# Refining a helical minibinder against a Planctomycetota restriction endonuclease

The surface this binder covers, on a restriction endonuclease from Planctomycetota, is a largely hydrophobic patch where strand residues lie beside the aromatic and leucine side chains of a helix. A serine-rich loop and several charged residues border it. The binder is a 64-residue miniprotein with two helices. All structures and binding effects described here come from computation rather than experiment.

Target sequence: MTIRTNHYEAAFEAYLRQLQTPYVAVDESRRSLTPEGSIKNVDFIVSPSGSEMSWLVDVKGRQFPSGRKNRYWKNWATIDDLQAMAQWELLFGPQFRGLFVFAYCVTGDMAPLPHDFLFPFKGEIYAFVGVRIDLYAAWARRISPKWRTIAMPTTAFRQLAQPLKLFLETQIVSGGDFDRRRATEMAPLY

Starting binder: SIFRFRLLKKLLKAKKNIEKMLDKVKKSDDDDDDDSDELVKQFEQYIEIVENIIYDFLVSVISQ

Predicted structure:
Amino acid sequence: MTIRTNHYEAAFEAYLRQLQTPYVAVDESRRSLTPEGSIKNVDFIVSPSGSEMSWLVDVKGRQFPSGRKNRYWKNWATIDDLQAMAQWELLFGPQFRGLFVFAYCVTGDMAPLPHDFLFPFKGEIYAFVGVRIDLYAAWARRISPKWRTIAMPTTAFRQLAQPLKLFLETQIVSGGDFDRRRATEMAPLY
Amino acid sequence: SIFRFRLLKKLLKAKKNIEKMLDKVKKSDDDDDDDSDELVKQFEQYIEIVENIIYDFLVSVISQ
């Protein structure tokens, strides 16, 4: 049993359990710290049934909506997050791919995904959106040098990110290509 | 379930891949080079992290 103080990660884990998706919740108390710096670990390893691919997952909690009156999709990460995930992809080998999962807690009238993709959990509503690390790295731009933060442009994020459920349903075992058929069938985010 | 067993096999394979990388680093480390020693330490830490992940997975399976 894993006790989570981060409600975004708790909701993500509950979502995986509801879908009966095999996973490992990585124990944060075992994050390695050294005098030279900390080795950043993944949050979850997710292995969708019927697929030879597994996801190395870093969960990023965000409130939705964000910004003034527009539906800005907060998708920022740190350069260190991206670098750590890319390193773990290389270490784990070709059956593993890195995935940023943005766990949106819906706080307003509008939801970021259609109703069928929303997940009620402990009195809140969550929507989970995923982006492969290679796509995020290709589109990310620096937004704060001081805090070492990056983000995808909003238009690119809304076109390339997908509801998490789609990453859990269809898998292709290939050396470097995330399902070309799936890319042409992506549903736009609202 | 069978899907949990498949995940375990993938994790064990990942551990073996990292161990092979460490062996290559050790074979190329003929000198007392501080950079080479640091690289060995990093791979040893990666292996420990993966071992802890495998342990946590096994505990979670037994506890359910």

At the start, the binder's first helix runs from the target loop around S49 to target L91 and F92, while its second helix covers target I39, W88 and V26 and reaches R30. Each design is made from, and compared with, the template, meaning the best design so far.

## Design 1: F3L

With F3L, the design is about as good a predicted binder as the template. Binder F3, near the start of the first helix, rests against target S49. Leucine keeps that contact and adds target P22, so the aromatic ring seems dispensable. The template keeps F3.

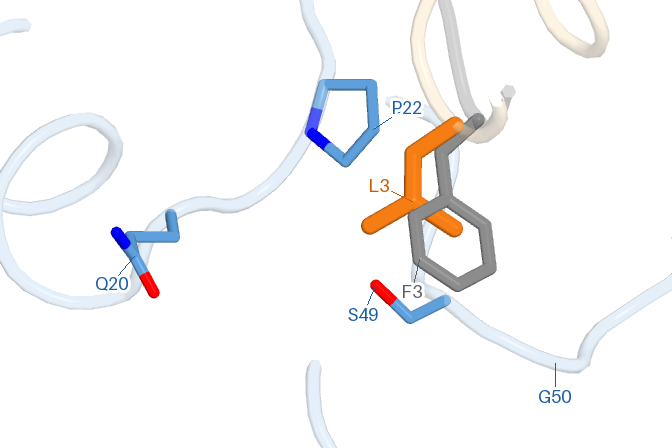
F3L, with the old side chain in gray, the new one in orange, and target Q20, P22, S49 and G50 in blue. Dashes in these pictures mark polar contacts in a single prediction; only those that persist from model to model count as bonds in the text.

## Design 2: Y46L

Y46L makes a far poorer predicted binder and is dropped. From the second helix, the tyrosine lies against target I39, W88 and L91. The leucine variant cannot be placed reliably on the target, so its contacts are unknown, but a smaller side chain probably fails to span those residues.

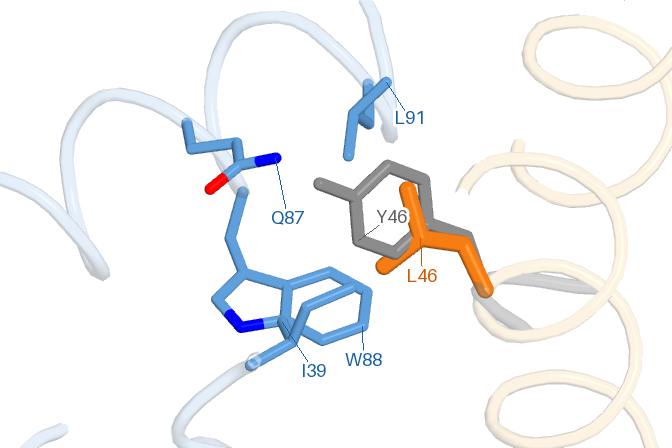
Y46L beside target I39, Q87, W88 and L91.

## Design 3: I49P

The I49P design is a much poorer predicted binder. Binder I49 sits a turn beyond Y46 and also touches target I39 and W88. With proline, no dependable complex emerges. Proline lacks the backbone NH needed for helical hydrogen bonding, so it may distort the second helix as well as lose packing. I49 stays.

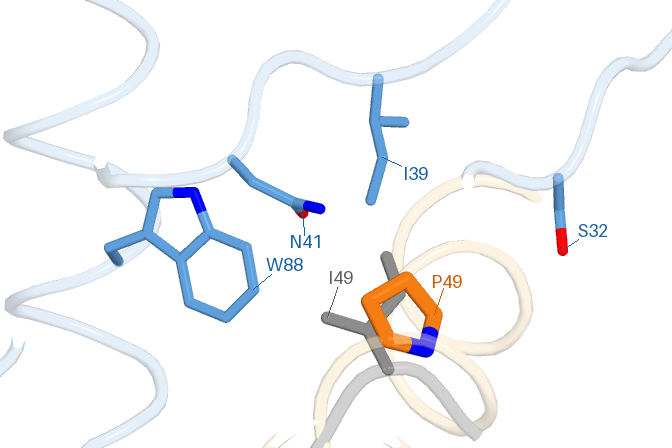
I49P with target S32, I39, N41 and W88.

## Design 4: K10F and L11M

Together, K10F and L11M give a far poorer predicted binder, and neither is kept. In the first helix, K10 hydrogen-bonds to target S47 and S54 and the backbone of S51 and E52, while L11 leans on target F96. The variant's binding mode is uncertain. Phenylalanine's inability to form those bonds is a plausible cause, though methionine may contribute.

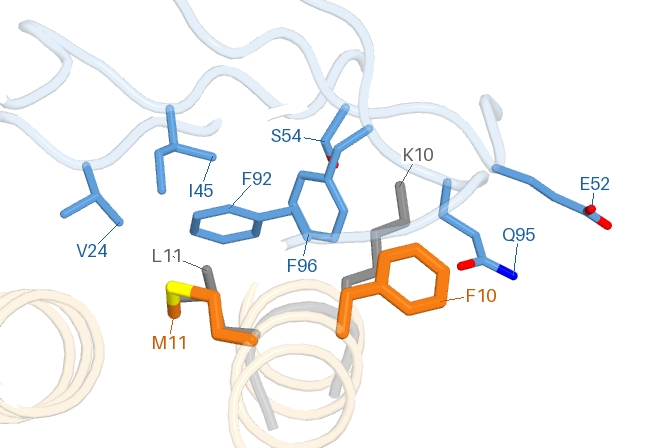
K10F and L11M among target residues including E52, S54, F92 and F96.

## Design 5: A14G

A14G leaves the design a comparable predicted binder. The first-helix alanine contacts target F92, whereas glycine only grazes L91 and F92. Elsewhere, binder Y46 picks up target Q87 and binder V50 picks up W88, while binder K10 loses its bond to target S54. These shifts may cancel out, and A14 remains.

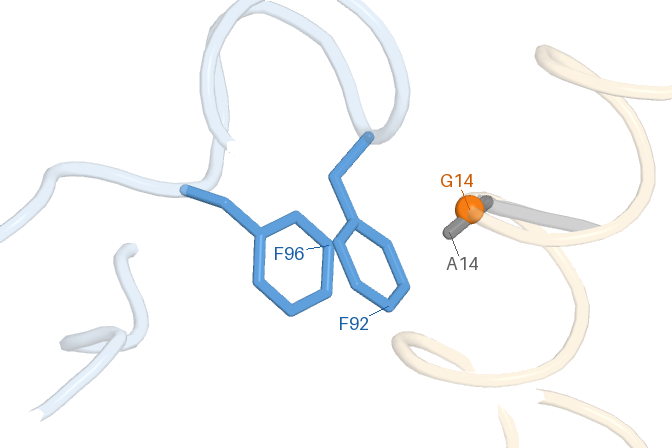
A14G next to target F92 and F96.

## Design 6: L7F and D56K

Combining L7F with D56K yields neither a better nor a poorer predicted binder. Binder L7 touches target Y23 and S47, and phenylalanine extends this to P22, V24 and I45. On the second helix, D56K trades a salt bridge with target R30, and an unfavorable closeness to D27, for a hydrogen bond to the target's A25 backbone. Binder I49 and N52 also lose touch with target I39 and R30, respectively. Gains could be masking losses, and the template is unchanged.

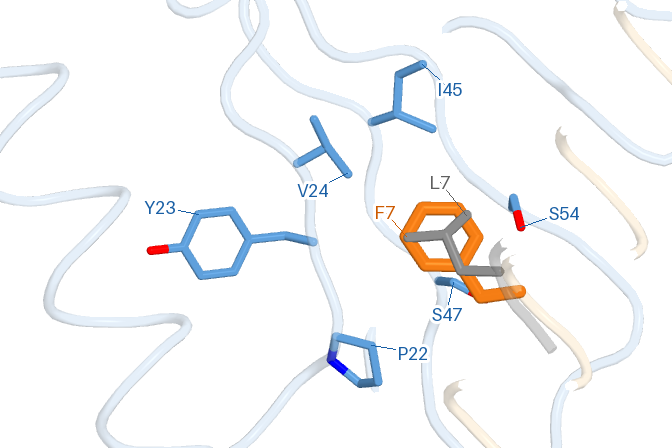
L7F against target P22, Y23, V24, I45, S47 and S54.

## Design 7: N52Q

N52Q produces an essentially equivalent predicted binder and is not adopted. Either amide side chain lies against target R30 from the second helix, so the extra methylene appears to add nothing.

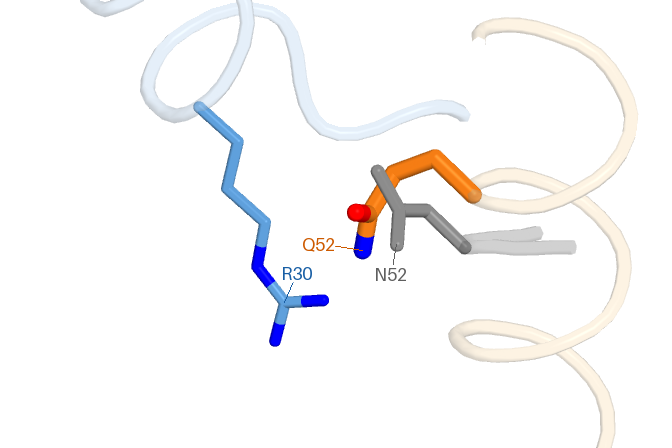
N52Q alongside target R30.

## Design 8: L7I and I49L

The design carrying L7I and I49L is a far poorer predicted binder. In the template, L7 meets target Y23 and S47, and I49 meets target I39 and W88; the variant finds no convincing position. Both replacements preserve size and hydrophobicity but move a branch point, suggesting that shape matters at one or both sites. Both are discarded.

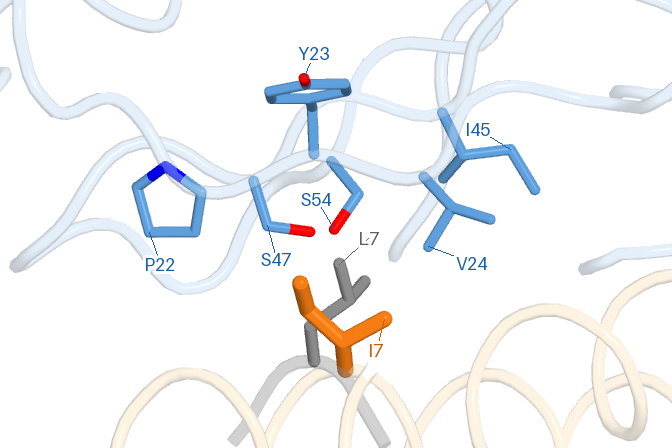
L7I with target P22, Y23, V24, I45, S47 and S54.

## Design 9: A14V

A14V results in a poorer predicted binder, so alanine stays. Valine reaches target F96 as well as F92, and binder Y46 and N52 gain hydrogen bonds to target Q87 and the R30 backbone. However, binder K10 loses its bonds to target S47 and the S51 backbone, along with its packing against E52. The added bulk may nudge the first helix away from that loop.

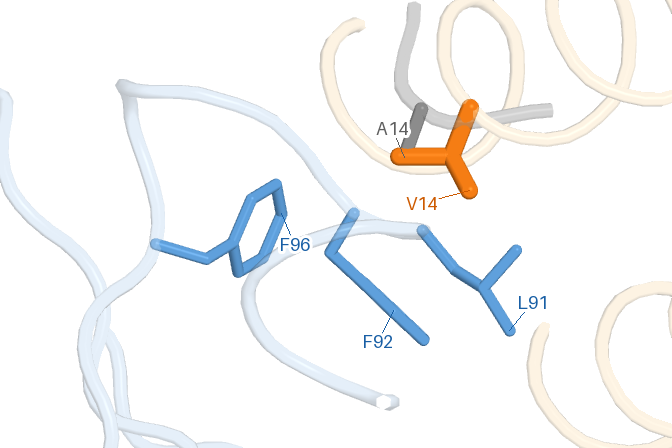
A14V near target L91, F92 and F96.

## Design 10: L7F

On its own, L7F gives a better predicted binder, which becomes the template. The ring retains leucine's contacts with target Y23 and S47 and adds P22, V24 and I45, apparently covering this hydrophobic strand surface more fully. Design 6 has the same ring contacts without the benefit, which suggests that D56K carries a cost, perhaps through losing the salt bridge to target R30.

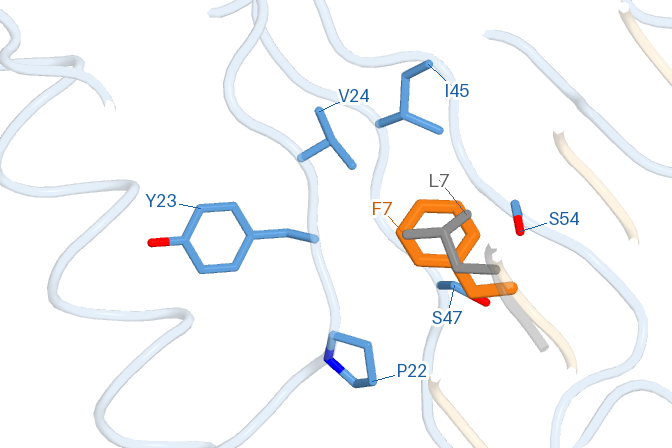
L7F facing target P22, Y23, V24, I45, S47 and S54.

## Design 11: K10I

With K10I, the design is a much poorer predicted binder and is set aside. Lysine bonds to target S47, S54 and the loop backbone while lying along E52, Q95 and F96. No trustworthy arrangement is found for isoleucine. As with design 4, the likely lesson is that this site needs a long hydrogen-bond donor.

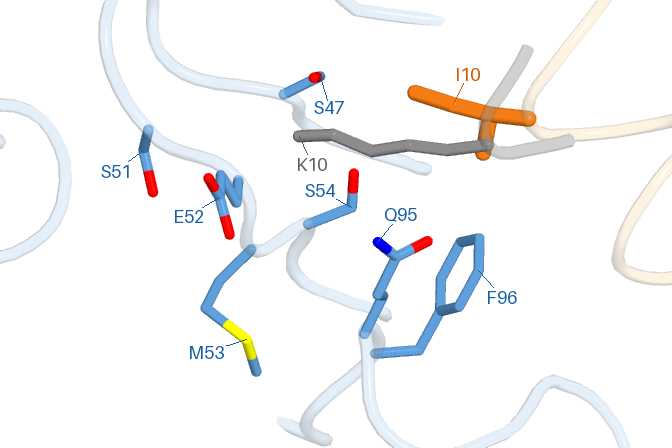
K10I amid target residues including S47, S51, E52, S54 and F96.

## Design 12: N17V

N17V turns the template into a far poorer predicted binder and is rejected. Binder N17, in the first helix, hydrogen-bonds to the backbone of target L91. Valine's side chain cannot do this, and its branching is not ideal in a helix. Either could matter, but the modelled complex is too uncertain to tell.

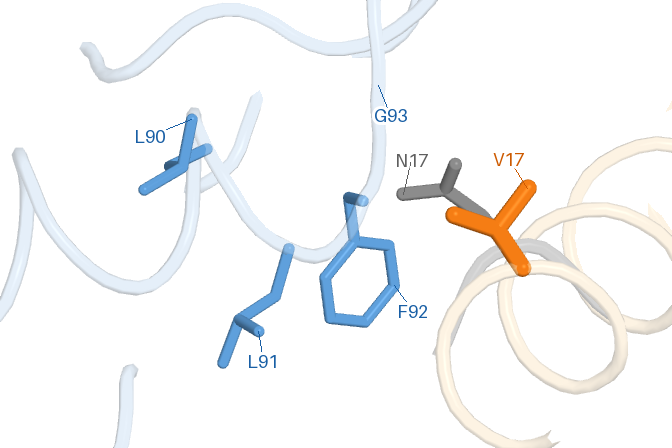
N17V beside target L90, L91, F92 and G93.

## Design 13: F7K and L11V

Pairing F7K with L11V makes a much poorer predicted binder. Binder F7 covers the patch around target V24 and I45, and L11 contacts target F96. The variant has no reliable placement. A charge on a hydrophobic surface and a shorter side chain at position 11 could both hurt, and neither is carried forward.

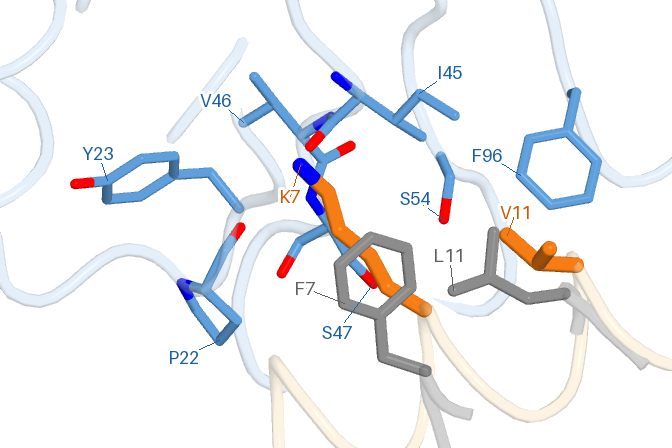
F7K and L11V laid onto the earlier design's pose, with target residues including P22, Y23, I45 and F96.

## Design 14: N17W

The N17W design is a poorer predicted binder, so N17 is retained. Tryptophan bonds to the backbone of target L90 in place of L91 and spreads over F92, G93 and P94, while binder K10 loses its bond to target S54. Taken with N17V, this suggests that a compact polar side chain suits the end of this target helix.

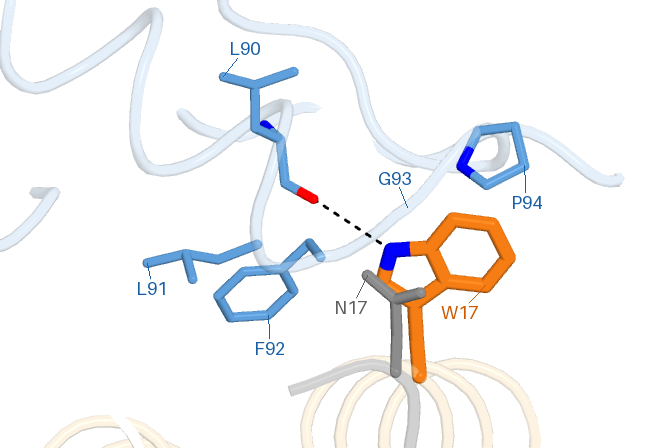
N17W with target L90, L91, F92, G93 and P94.

## Design 15: E48K

After E48K, the design is much the same as a predicted binder. Neither glutamate nor lysine at this second-helix position makes lasting contact with the target, which probably explains why reversing the charge matters so little. The template keeps E48.

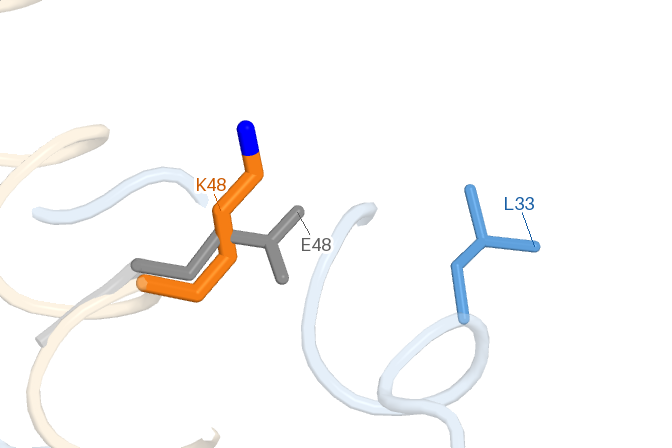
E48K and target L33.

## Design 16: Q42R

Q42R gives a better predicted binder and joins L7F in the template. The second-helix glutamine only brushes target E36 and I39, and arginine has no persistent partner, so contacts do not explain the gain. One possibility is longer-range electrostatics, since target E36 lies near the like-charged binder E38 in the starting design.

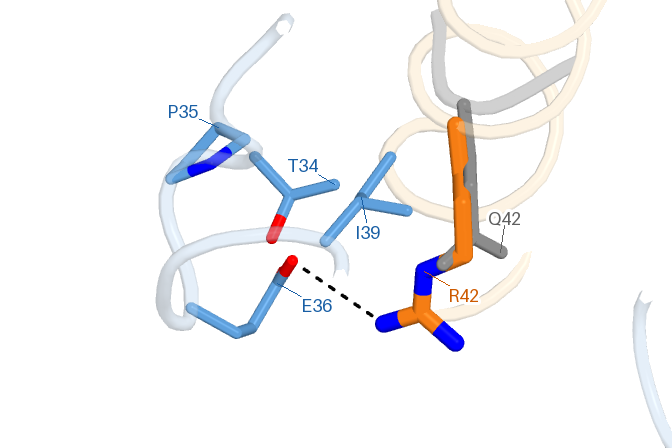
Q42R near target T34, P35, E36 and I39.

## Design 17: K10R and V50A

The design with K10R and V50A is a better predicted binder, and both replacements enter the template. Arginine preserves lysine's bonds to target S47, S54 and the S51 and E52 backbone, still lies along Q95 and F96, and adds packing against E52. On the second helix, alanine gives up valine's contact with target F92, which binder I18 now reaches. Arginine may fit the loop better, or alanine may let the helices settle; their contributions cannot be separated.

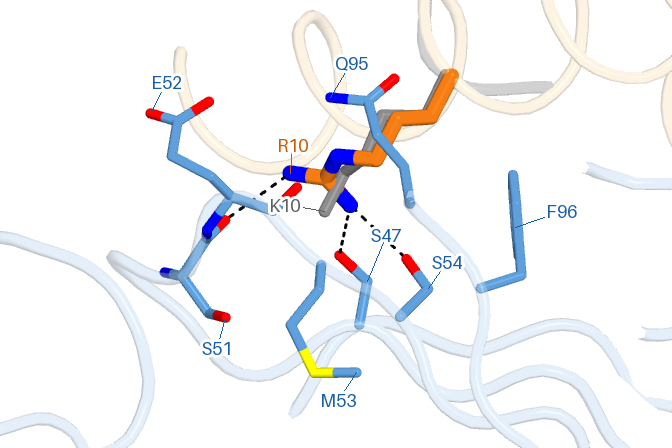
K10R among target residues including S47, S51, E52, S54, Q95 and F96.

## Design 18: S36D

S36D leaves an equally good predicted binder, or nearly so, and is not taken up. At the start of the second helix, neither serine nor aspartate engages the target consistently, which fits the lack of effect.

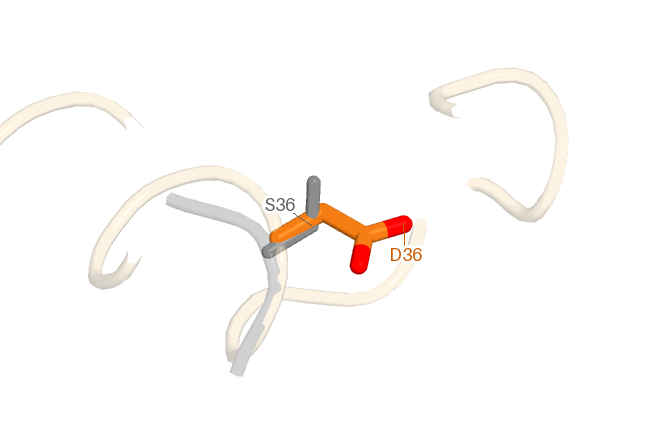
S36D, with no target residue close enough to be drawn.

## The final design

The best design overall is design 17, which carries L7F, K10R, Q42R and V50A. It is a far better predicted binder than the starting design, and its interface is modelled with confidence.

Final binder: SIFRFRFLKRLLKAKKNIEKMLDKVKKSDDDDDDDSDELVKRFEQYIEIAENIIYDFLVSVISQ

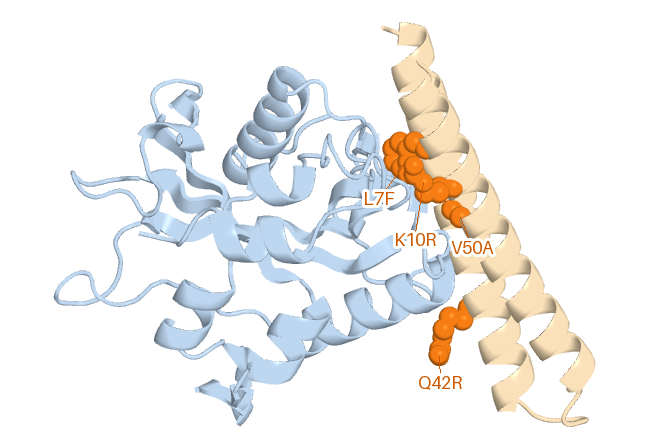
The whole final complex, with the target in pale blue, the binder in pale orange and side chains that differ from the start as orange spheres.

## What this target wants from a binder

Along the binder's first helix, the predictions favor phenylalanine at position 7 to cover target P22, Y23, V24 and I45, and a long, positively charged hydrogen-bond donor at position 10 for the serine-rich loop. They prefer a small residue at 14, facing target F92, and asparagine at 17 to bond with the target backbone at L90 and L91. Binder L11, I18 and M21 provide the surrounding hydrophobic contacts.

On the second helix, they favor keeping Y46 and I49 against target I39 and W88, and probably an acidic residue at 56 opposite target R30. Arginine at 42 helps without a steady contact, while alanine at 50 is supported only together with R10. The replacements tried at binder positions 3, 36, 48 and 52 make little difference.

The predictions argue against hydrophobic replacements at binder positions 10 and 17, valine at 14, leucine at 46 and proline at 49. They also disfavor the pairs F7K with L11V and L7I with I49L, so even conservative changes on the hydrophobic face deserve caution. Extra contacts alone are no guarantee: A14V and N17W both touch more of the target, yet both disturb the hydrogen bonds of binder position 10 and give poorer predicted binders.